# A nanobody against the UPF0125 protein MUS1_14960

The target is the UPF0125 protein MUS1_14960 from Gammaproteobacteria.

Target sequence: MRIEVAYALPEKQKIVSLEVEEGCTVRDAVRRSNINVFFPDVDLETVKVGIFGKSVRNPEEQALKEGERIELYRELLVDPKQARANRAAKTAKD

Starting nanobody, numbered sequentially along the chain: QVQLVESGGGLVQAGGSLRLSCAASGNISTIHIMGWYRQTPGSQRELVATIEYDYNGYAGNTNYVDSVKGRFTISGDNAKNTVYLQMSSLKPEDTAVYYCNLLIALDSGFRAEAYWGQGTQVTVSS

Predicted starting complex, target first:
Amino acid sequence: MRIEVAYALPEKQKIVSLEVEEGCTVRDAVRRSNINVFFPDVDLETVKVGIFGKSVRNPEEQALKEGERIELYRELLVDPKQARANRAAKTAKD
Amino acid sequence: QVQLVESGGGLVQAGGSLRLSCAASGNISTIHIMGWYRQTPGSQRELVATIEYDYNGYAGNTNYVDSVKGRFTISGDNAKNTVYLQMSSLKPEDTAVYYCNLLIALDSGFRAEAYWGQGTQVTVSS
């Protein structure tokens, strides 16, 4: 079956298509996409994912359907001290 | 559809050599990356080596995982859509299933297609 894996940053986006077996899980499809070749900071084992705008809570167990697009979610990667400071300061840093 | 066929795996003693081949069906006239990955049971596939090709079929950058630098060489014959992995000074920890991967750039790089081979077993005995 044919599926897609997508990731986007403000300046760059890719959609990788691949053939997978029936019963292929969401996480296995992400692993096989090799989309991290284009986005070296993406960890294919841990990146959060969604389908049709809904998060996939257990991508290791959820099977894909023909034609689905897995969307990799961009995370706000701030350290805990910086995250607390940003909430207190209100402005410039997201 | 592109199909990838790996060959050249087998059993070899430590310190020995093997040459893996991966042939892709059809002509690829766009920017693409071919590579070798390997996997042991219970682990993820890990990168071994990649080679980049421009749309004219000229090879560009190569990349290797640190554990194989100086021992493995990736090369290709783009006229045959084939890449090779020359493995020398093989160690027991090189034992794995070796997979060929192809990433083809489409739509001016907005889209890509990923293809995998079925794998070839490499076993390095002590």

All structures and binding effects described here are computed predictions, not measurements.

## Design 1: R111Y

Carrying R111Y, the binder is predicted to form a weaker interaction with the target than its parent, the starting nanobody, does. R111, in the binder's CDR3 loop, makes a salt bridge with target E4 and packs against target I15, although it also lies near the like charge of target R69. Tyrosine keeps the packing and removes the possible repulsion, but gives up the salt bridge. The attraction to E4 appears to be worth more than relief from R69, and the swap is dropped.

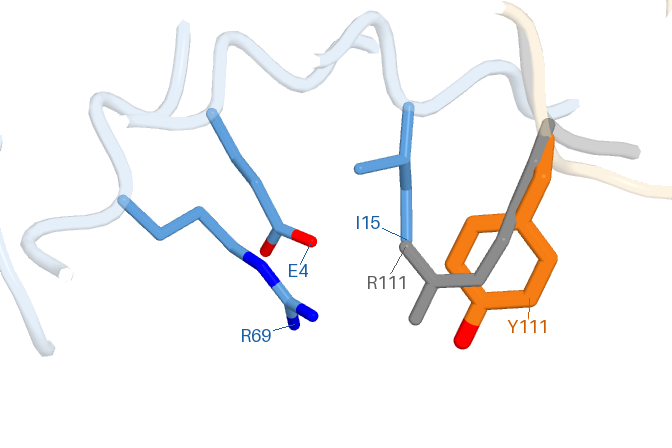
R111Y beside target E4, I15 and R69, with the old side chain in gray, the new one in orange and target residues in blue. Here and below, any dashes link polar atoms that lie close in one sampled model; a bond that most other predictions lack is treated as absent in the text.

## Design 2: N101S, G109F, F110L and E113K

Predicted affinity following N101S, G109F, F110L and E113K turns out far lower, and the binder has no reliable pose. All four swaps fall in CDR3. In the parent, N101 hydrogen-bonds to target N34, the backbone of G109 bonds to target K14, F110 rests against target Q13 and I15, and E113 forms a salt bridge with target R2.

Serine may be too short to reach N34, phenylalanine restricts a flexible glycine position, and lysine sets a positive charge where R2 had a negative partner. The loss cannot be assigned to any one swap, and none is kept.

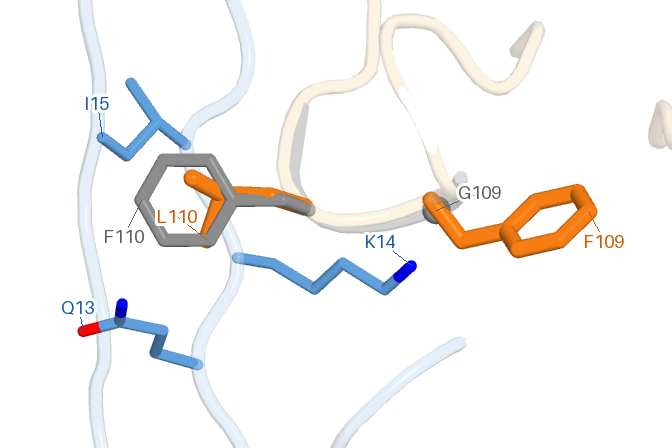
F110L and G109F with target Q13, K14 and I15.

## Design 3: A112D

The A112D variant looks like a far worse binder than the parent in the prediction, with no dependable placement on the target. The backbone of binder A112 hydrogen-bonds to the backbone of target I15 and S17, pairing CDR3 with a target strand, while its methyl group touches target F38. Aspartate would bring a charge against that aromatic ring, probably shedding water without gaining a partner in return. Alanine stays.

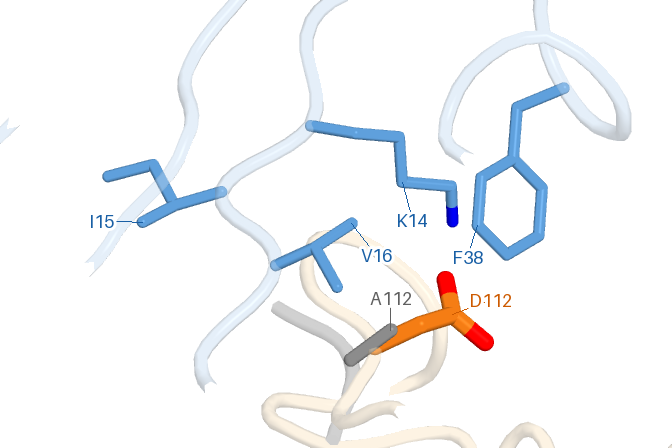
A112D laid onto the parent's pose, with target K14, I15, V16 and F38.

## Design 4: A112Q

With A112Q, the modelled interaction is much weaker than the parent's, and again no convincing pose emerges. Glutamine is neutral, so charge alone cannot account for both results at this binder position. Its long side chain ends in a polar amide, which likely fits poorly where alanine's methyl meets target F38 and could disturb the adjoining backbone pairing. The parent is unchanged.

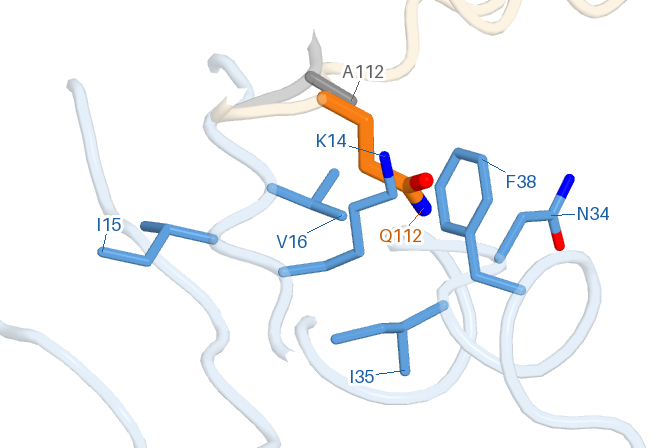
A112Q laid onto the parent's pose, with target residues including V16, N34, I35 and F38.

## Design 5: A105I

Computed affinity following A105I turns out higher. Binder A105, in CDR3, has no lasting contact with the target, whereas isoleucine reaches F38 on a target helix. That ring already touches binder L103 and A112, so the larger aliphatic side chain plausibly extends an existing nonpolar cluster and shields more of it from water. This design becomes the parent.

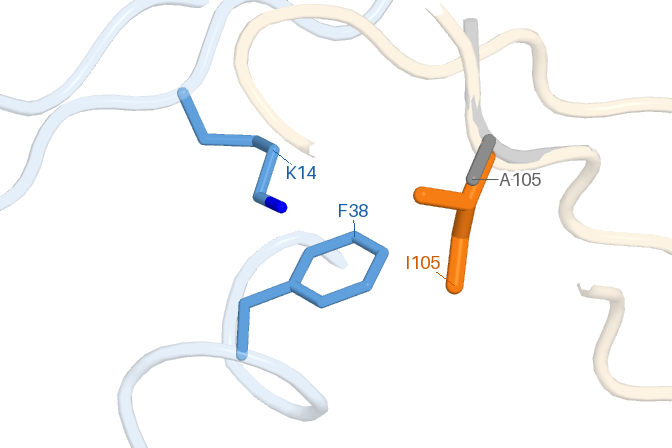
A105I with target K14 and F38.

## Design 6: R111Y

The R111Y variant, now built with I105 in place, is predicted to be a far worse binder than the parent. As in design 1, tyrosine still lies against target I15 but cannot replace the salt bridge to target E4. The added packing on target F38 evidently does not make that charge pair dispensable. The contacts do not explain why the penalty is larger this time. R111 is retained.

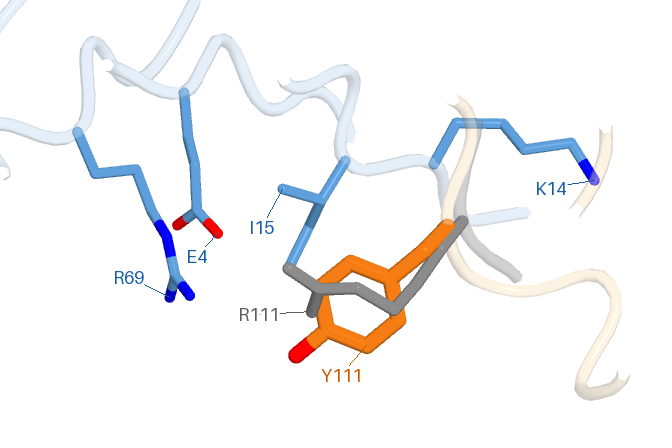
R111Y with target E4, K14, I15 and R69.

## Design 7: S29H, T30R, I104N and F110D

Carrying S29H, T30R, I104N and F110D, the binder forms a predicted interaction that is stronger than the parent's. Binder positions 29 and 30 in CDR1, and 104 in CDR3, make no persistent target contact before or after. At 110, phenylalanine's packing on target Q13 and I15 gives way to a hydrogen bond from Q13 to aspartate, while the backbone pairing with I15 survives. Elsewhere, binder A112 gains a further backbone hydrogen bond to target S17, and binder A114 comes to rest on target S33.

A carboxylate is a good acceptor for a glutamine amide, which makes F110D the most visible candidate for the gain, but this design does not separate it from its companions. All four swaps pass into the new parent.

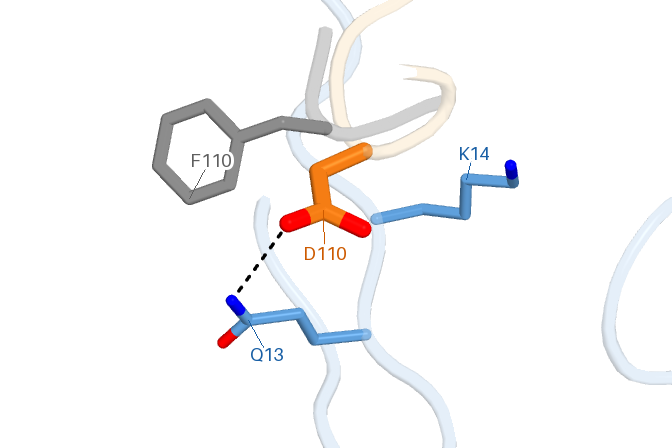
F110D with target Q13 and K14, the earlier binder laid onto the new pose.

## Design 8: I105A

Affinity following I105A is expected to be lower. Returning this binder position to alanine removes its contact with target F38. The result mirrors design 5 in a different background, strengthening the inference that a side chain long enough to reach the ring is useful in itself. I105 remains.

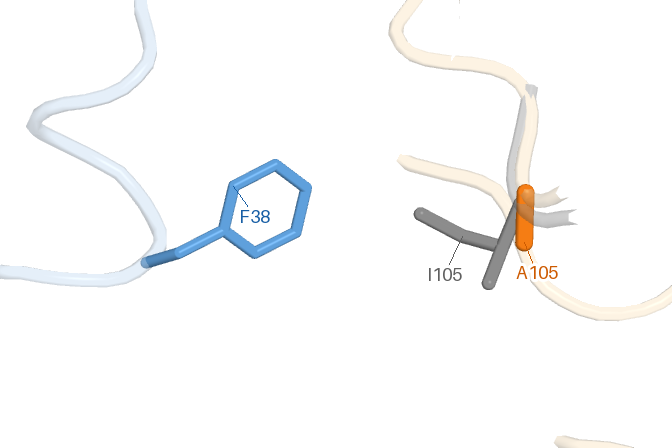
I105A with target F38.

## Design 9: G109I

The G109I variant looks, by computation, like a much worse binder than the parent. Isoleucine preserves the backbone hydrogen bond to target K14 but adds no packing, and further along the loop binder A112 loses its extra bond to target S17. Glycine can adopt backbone angles that are costly for a β-branched residue, so the swap may strain CDR3 where it meets the target strand. Glycine is kept.

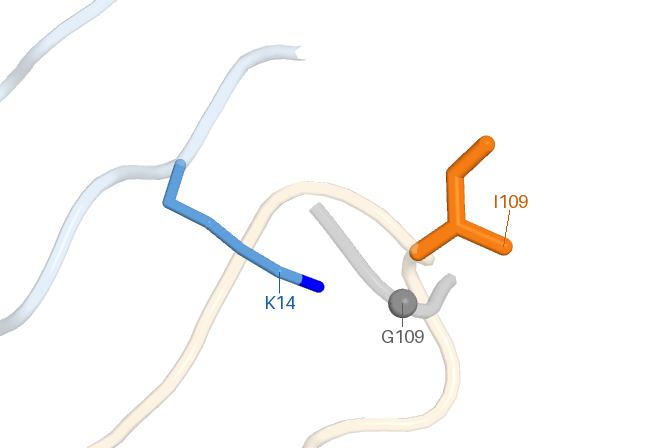
G109I with target K14.

## Design 10: R111V

With R111V, the predicted interaction is far weaker than the parent's, and the binder has no well-defined pose. Valine generally suits a strand, but it has neither the reach nor the charge with which binder R111 engages target E4. Together with the tyrosine results, this suggests that a nonpolar surface is no substitute for the salt bridge. The swap is discarded.

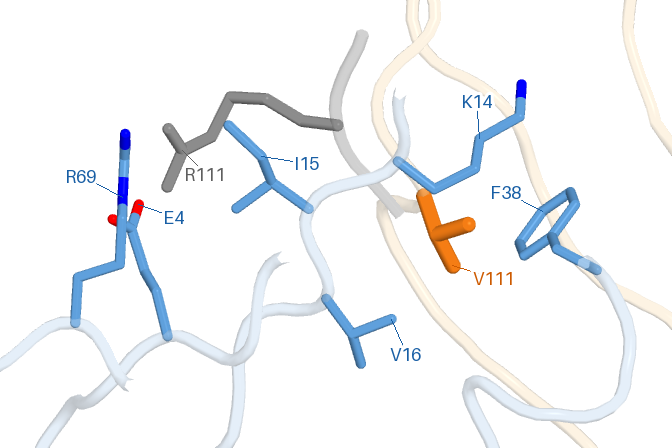
R111V with target residues including E4, I15 and R69.

## Design 11: N101P, L103D, D110S and E113D

Modelled affinity following N101P, L103D, D110S and E113D turns out far lower, leaving the binder's placement uncertain. In the parent, binder N101 and D110 hydrogen-bond to target N34 and Q13 respectively, and binder L103 packs against target N34, V37 and F38. Binder E113 by now only grazes target S17.

Proline removes the amide at 101 and constrains the backbone, aspartate puts a charge on a largely nonpolar patch, and serine removes the carboxylate at 110. Any of these could contribute, and the whole set is dropped.

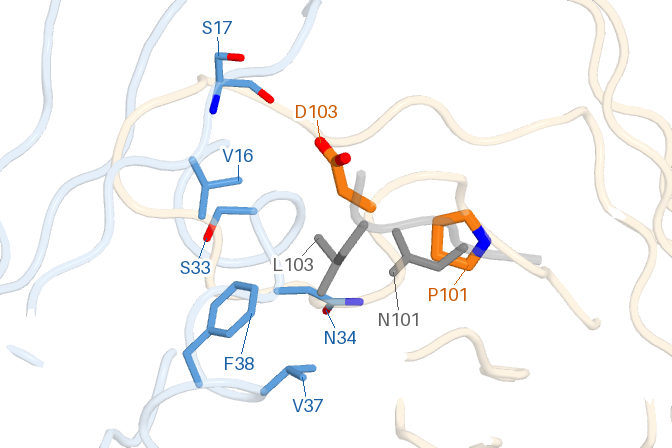
L103D and N101P laid onto the parent's pose, with target residues including N34, V37 and F38.

## Design 12: D110L

The D110L variant is predicted to be a far worse binder than the parent. Leucine maintains the backbone pairing with target I15 and packs against target Q13, but cannot hydrogen-bond through its side chain. Since this is the only swap, it points to a real contribution from the binder's aspartate, whose polar contact seems to matter more than simple packing. D110 stays.

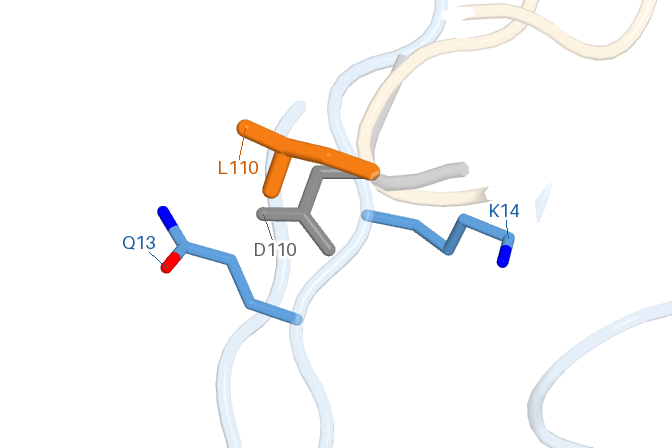
D110L with target Q13 and K14.

## Design 13: A112V

Carrying A112V, the binder forms a stronger computed interaction than the parent does. Valine retains the backbone bonds to target I15 and S17 and the contact with target F38, and it also reaches target V16. Some packing is lost elsewhere: binder Q44 on target E45, binder R111 on target I15, and binder A114 on target S33.

The earlier aspartate and glutamine results therefore do not mean that position 112 has no room. It appears to accept a compact nonpolar group, and valine's preference for strand conformations may also help. This design becomes the parent.

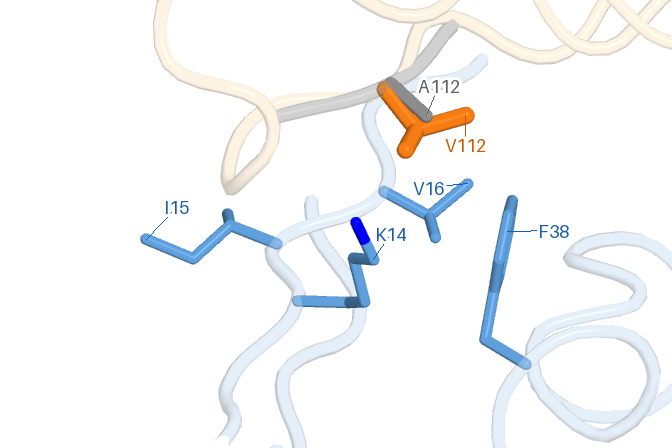
A112V with target K14, I15, V16 and F38.

## Design 14: H29Y, N56Y, R111H and E113Y

Predicted affinity following H29Y, N56Y, R111H and E113Y turns out much lower. The tyrosines at binder positions 29 in CDR1 and 56 in CDR2 find no stable target contact, like the residues they replace. Y113 packs on target S17, which glutamate only brushed, and binder Q44 regains target E45. H111 packs on target I15 but lacks the salt bridge to target E4, and binder V112 loses its extra bond to S17.

Histidine is shorter than arginine and mostly uncharged at neutral pH. Losing the salt bridge fits the other results at 111, though its share cannot be isolated here. None of the swaps is carried forward.

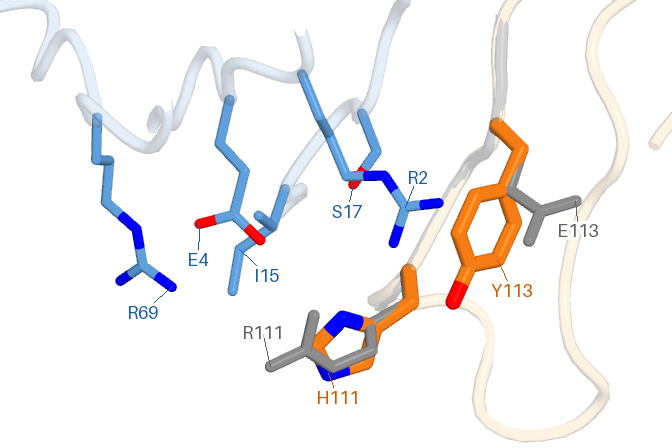
R111H and E113Y with target R2, E4, I15, S17 and R69.

## Design 15: D110Q

The D110Q variant looks like a far worse binder than the parent in the model. Binder D110 both touches target Q13 and hydrogen-bonds to it. Glutamine keeps the touch and the backbone pairing with target I15, but makes no side-chain hydrogen bond despite being capable of one. Polarity alone seems insufficient, and aspartate's shorter reach, its charge or both may be needed. The parent stands.

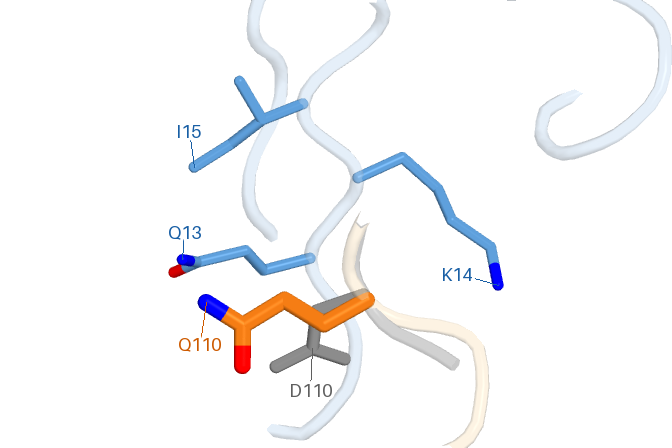
D110Q with target Q13, K14 and I15.

## Design 16: L103Y

With L103Y, the interaction is predicted to be far weaker than the parent's, and no trustworthy pose is found. Binder L103 fits against target N34 and the helical residues V37 and F38. Tyrosine offers plenty of nonpolar surface, but its rigid ring is longer and ends in a hydroxyl, so it probably cannot occupy the same space. Leucine is retained.

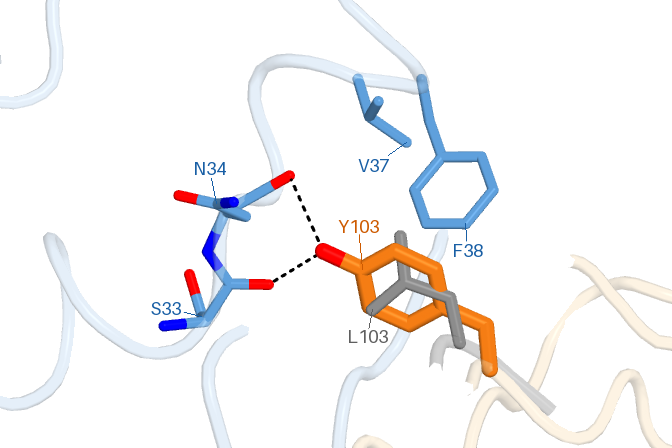
L103Y with target S33, N34, V37 and F38.

## Design 17: D110F

Computed affinity following D110F turns out far lower. Restoring the binder's original phenylalanine recovers packing on target I15 and preserves the backbone pairing, but forfeits the hydrogen bond to target Q13. This reversal isolates one swap from design 7 and supports crediting aspartate with at least part of that gain. Leucine, glutamine and phenylalanine all touch Q13 without bonding to it, and all fall well short. D110 is kept.

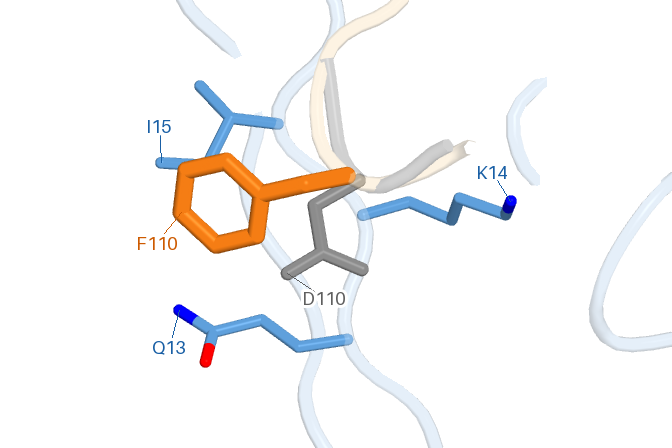
D110F with target Q13, K14 and I15.

## Design 18: L103D

The L103D variant is expected to be a far worse binder than the parent, and it lacks a credible pose. Aspartate resembles leucine in outline but would place a charge against target V37 and F38. This swap alone is thus damaging enough to have caused the result of design 11, although it does not clear the other swaps made there. Taken with L103Y, it suggests that both shape and nonpolar character count at this binder position. L103 remains.

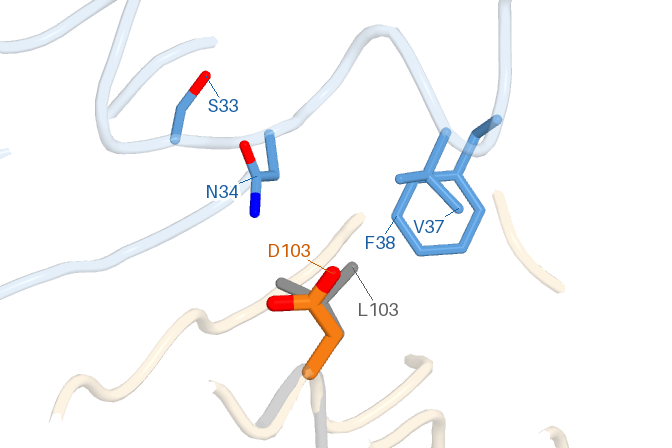
L103D laid onto the parent's pose, with target S33, N34, V37 and F38.

## The resulting binder

The best overall is design 13, which differs from the starting nanobody by S29H, T30R, I104N, A105I, F110D and A112V. It is predicted to bind far better than the start, and its interface is modelled with confidence.

Final sequence: QVQLVESGGGLVQAGGSLRLSCAASGNIHRIHIMGWYRQTPGSQRELVATIEYDYNGYAGNTNYVDSVKGRFTISGDNAKNTVYLQMSSLKPEDTAVYYCNLLNILDSGDRVEAYWGQGTQVTVSS

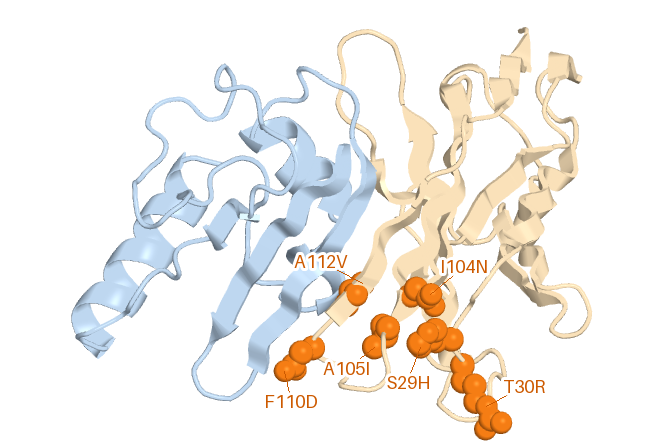
The whole final complex, with the target in pale blue, the binder in pale orange and the side chains that differ from the start as orange spheres.

## What this target wants from a binder

The predictions favor a CDR3 that runs alongside the target strand from Q13 to S17, held by backbone hydrogen bonds from binder positions 109, 110, 112 and 114. Along this stretch they favor glycine at 109, probably for its conformational freedom, aspartate at 110 to bond with target Q13, and arginine at 111 to pair with target E4, even with target R69 nearby.

Around target V16, V37 and F38, they favor aliphatic side chains of the appropriate size: leucine at binder position 103, isoleucine at 105 and valine at 112. Binder I33 also touches F38. Next to this cluster, binder Y37 and N101 hydrogen-bond to target N34, and binder W116 packs on target R32 and N34 while bonding to the R32 backbone. These supporting residues are never varied singly, so their individual importance is unknown, as is that of the swaps at 29, 30 and 104.

The predictions disfavor charged or long polar side chains at 112, a charge or a bulky aromatic ring at 103, a large residue such as isoleucine at 109, and any exchange of the polar pairings at 110 and 111 for packing alone.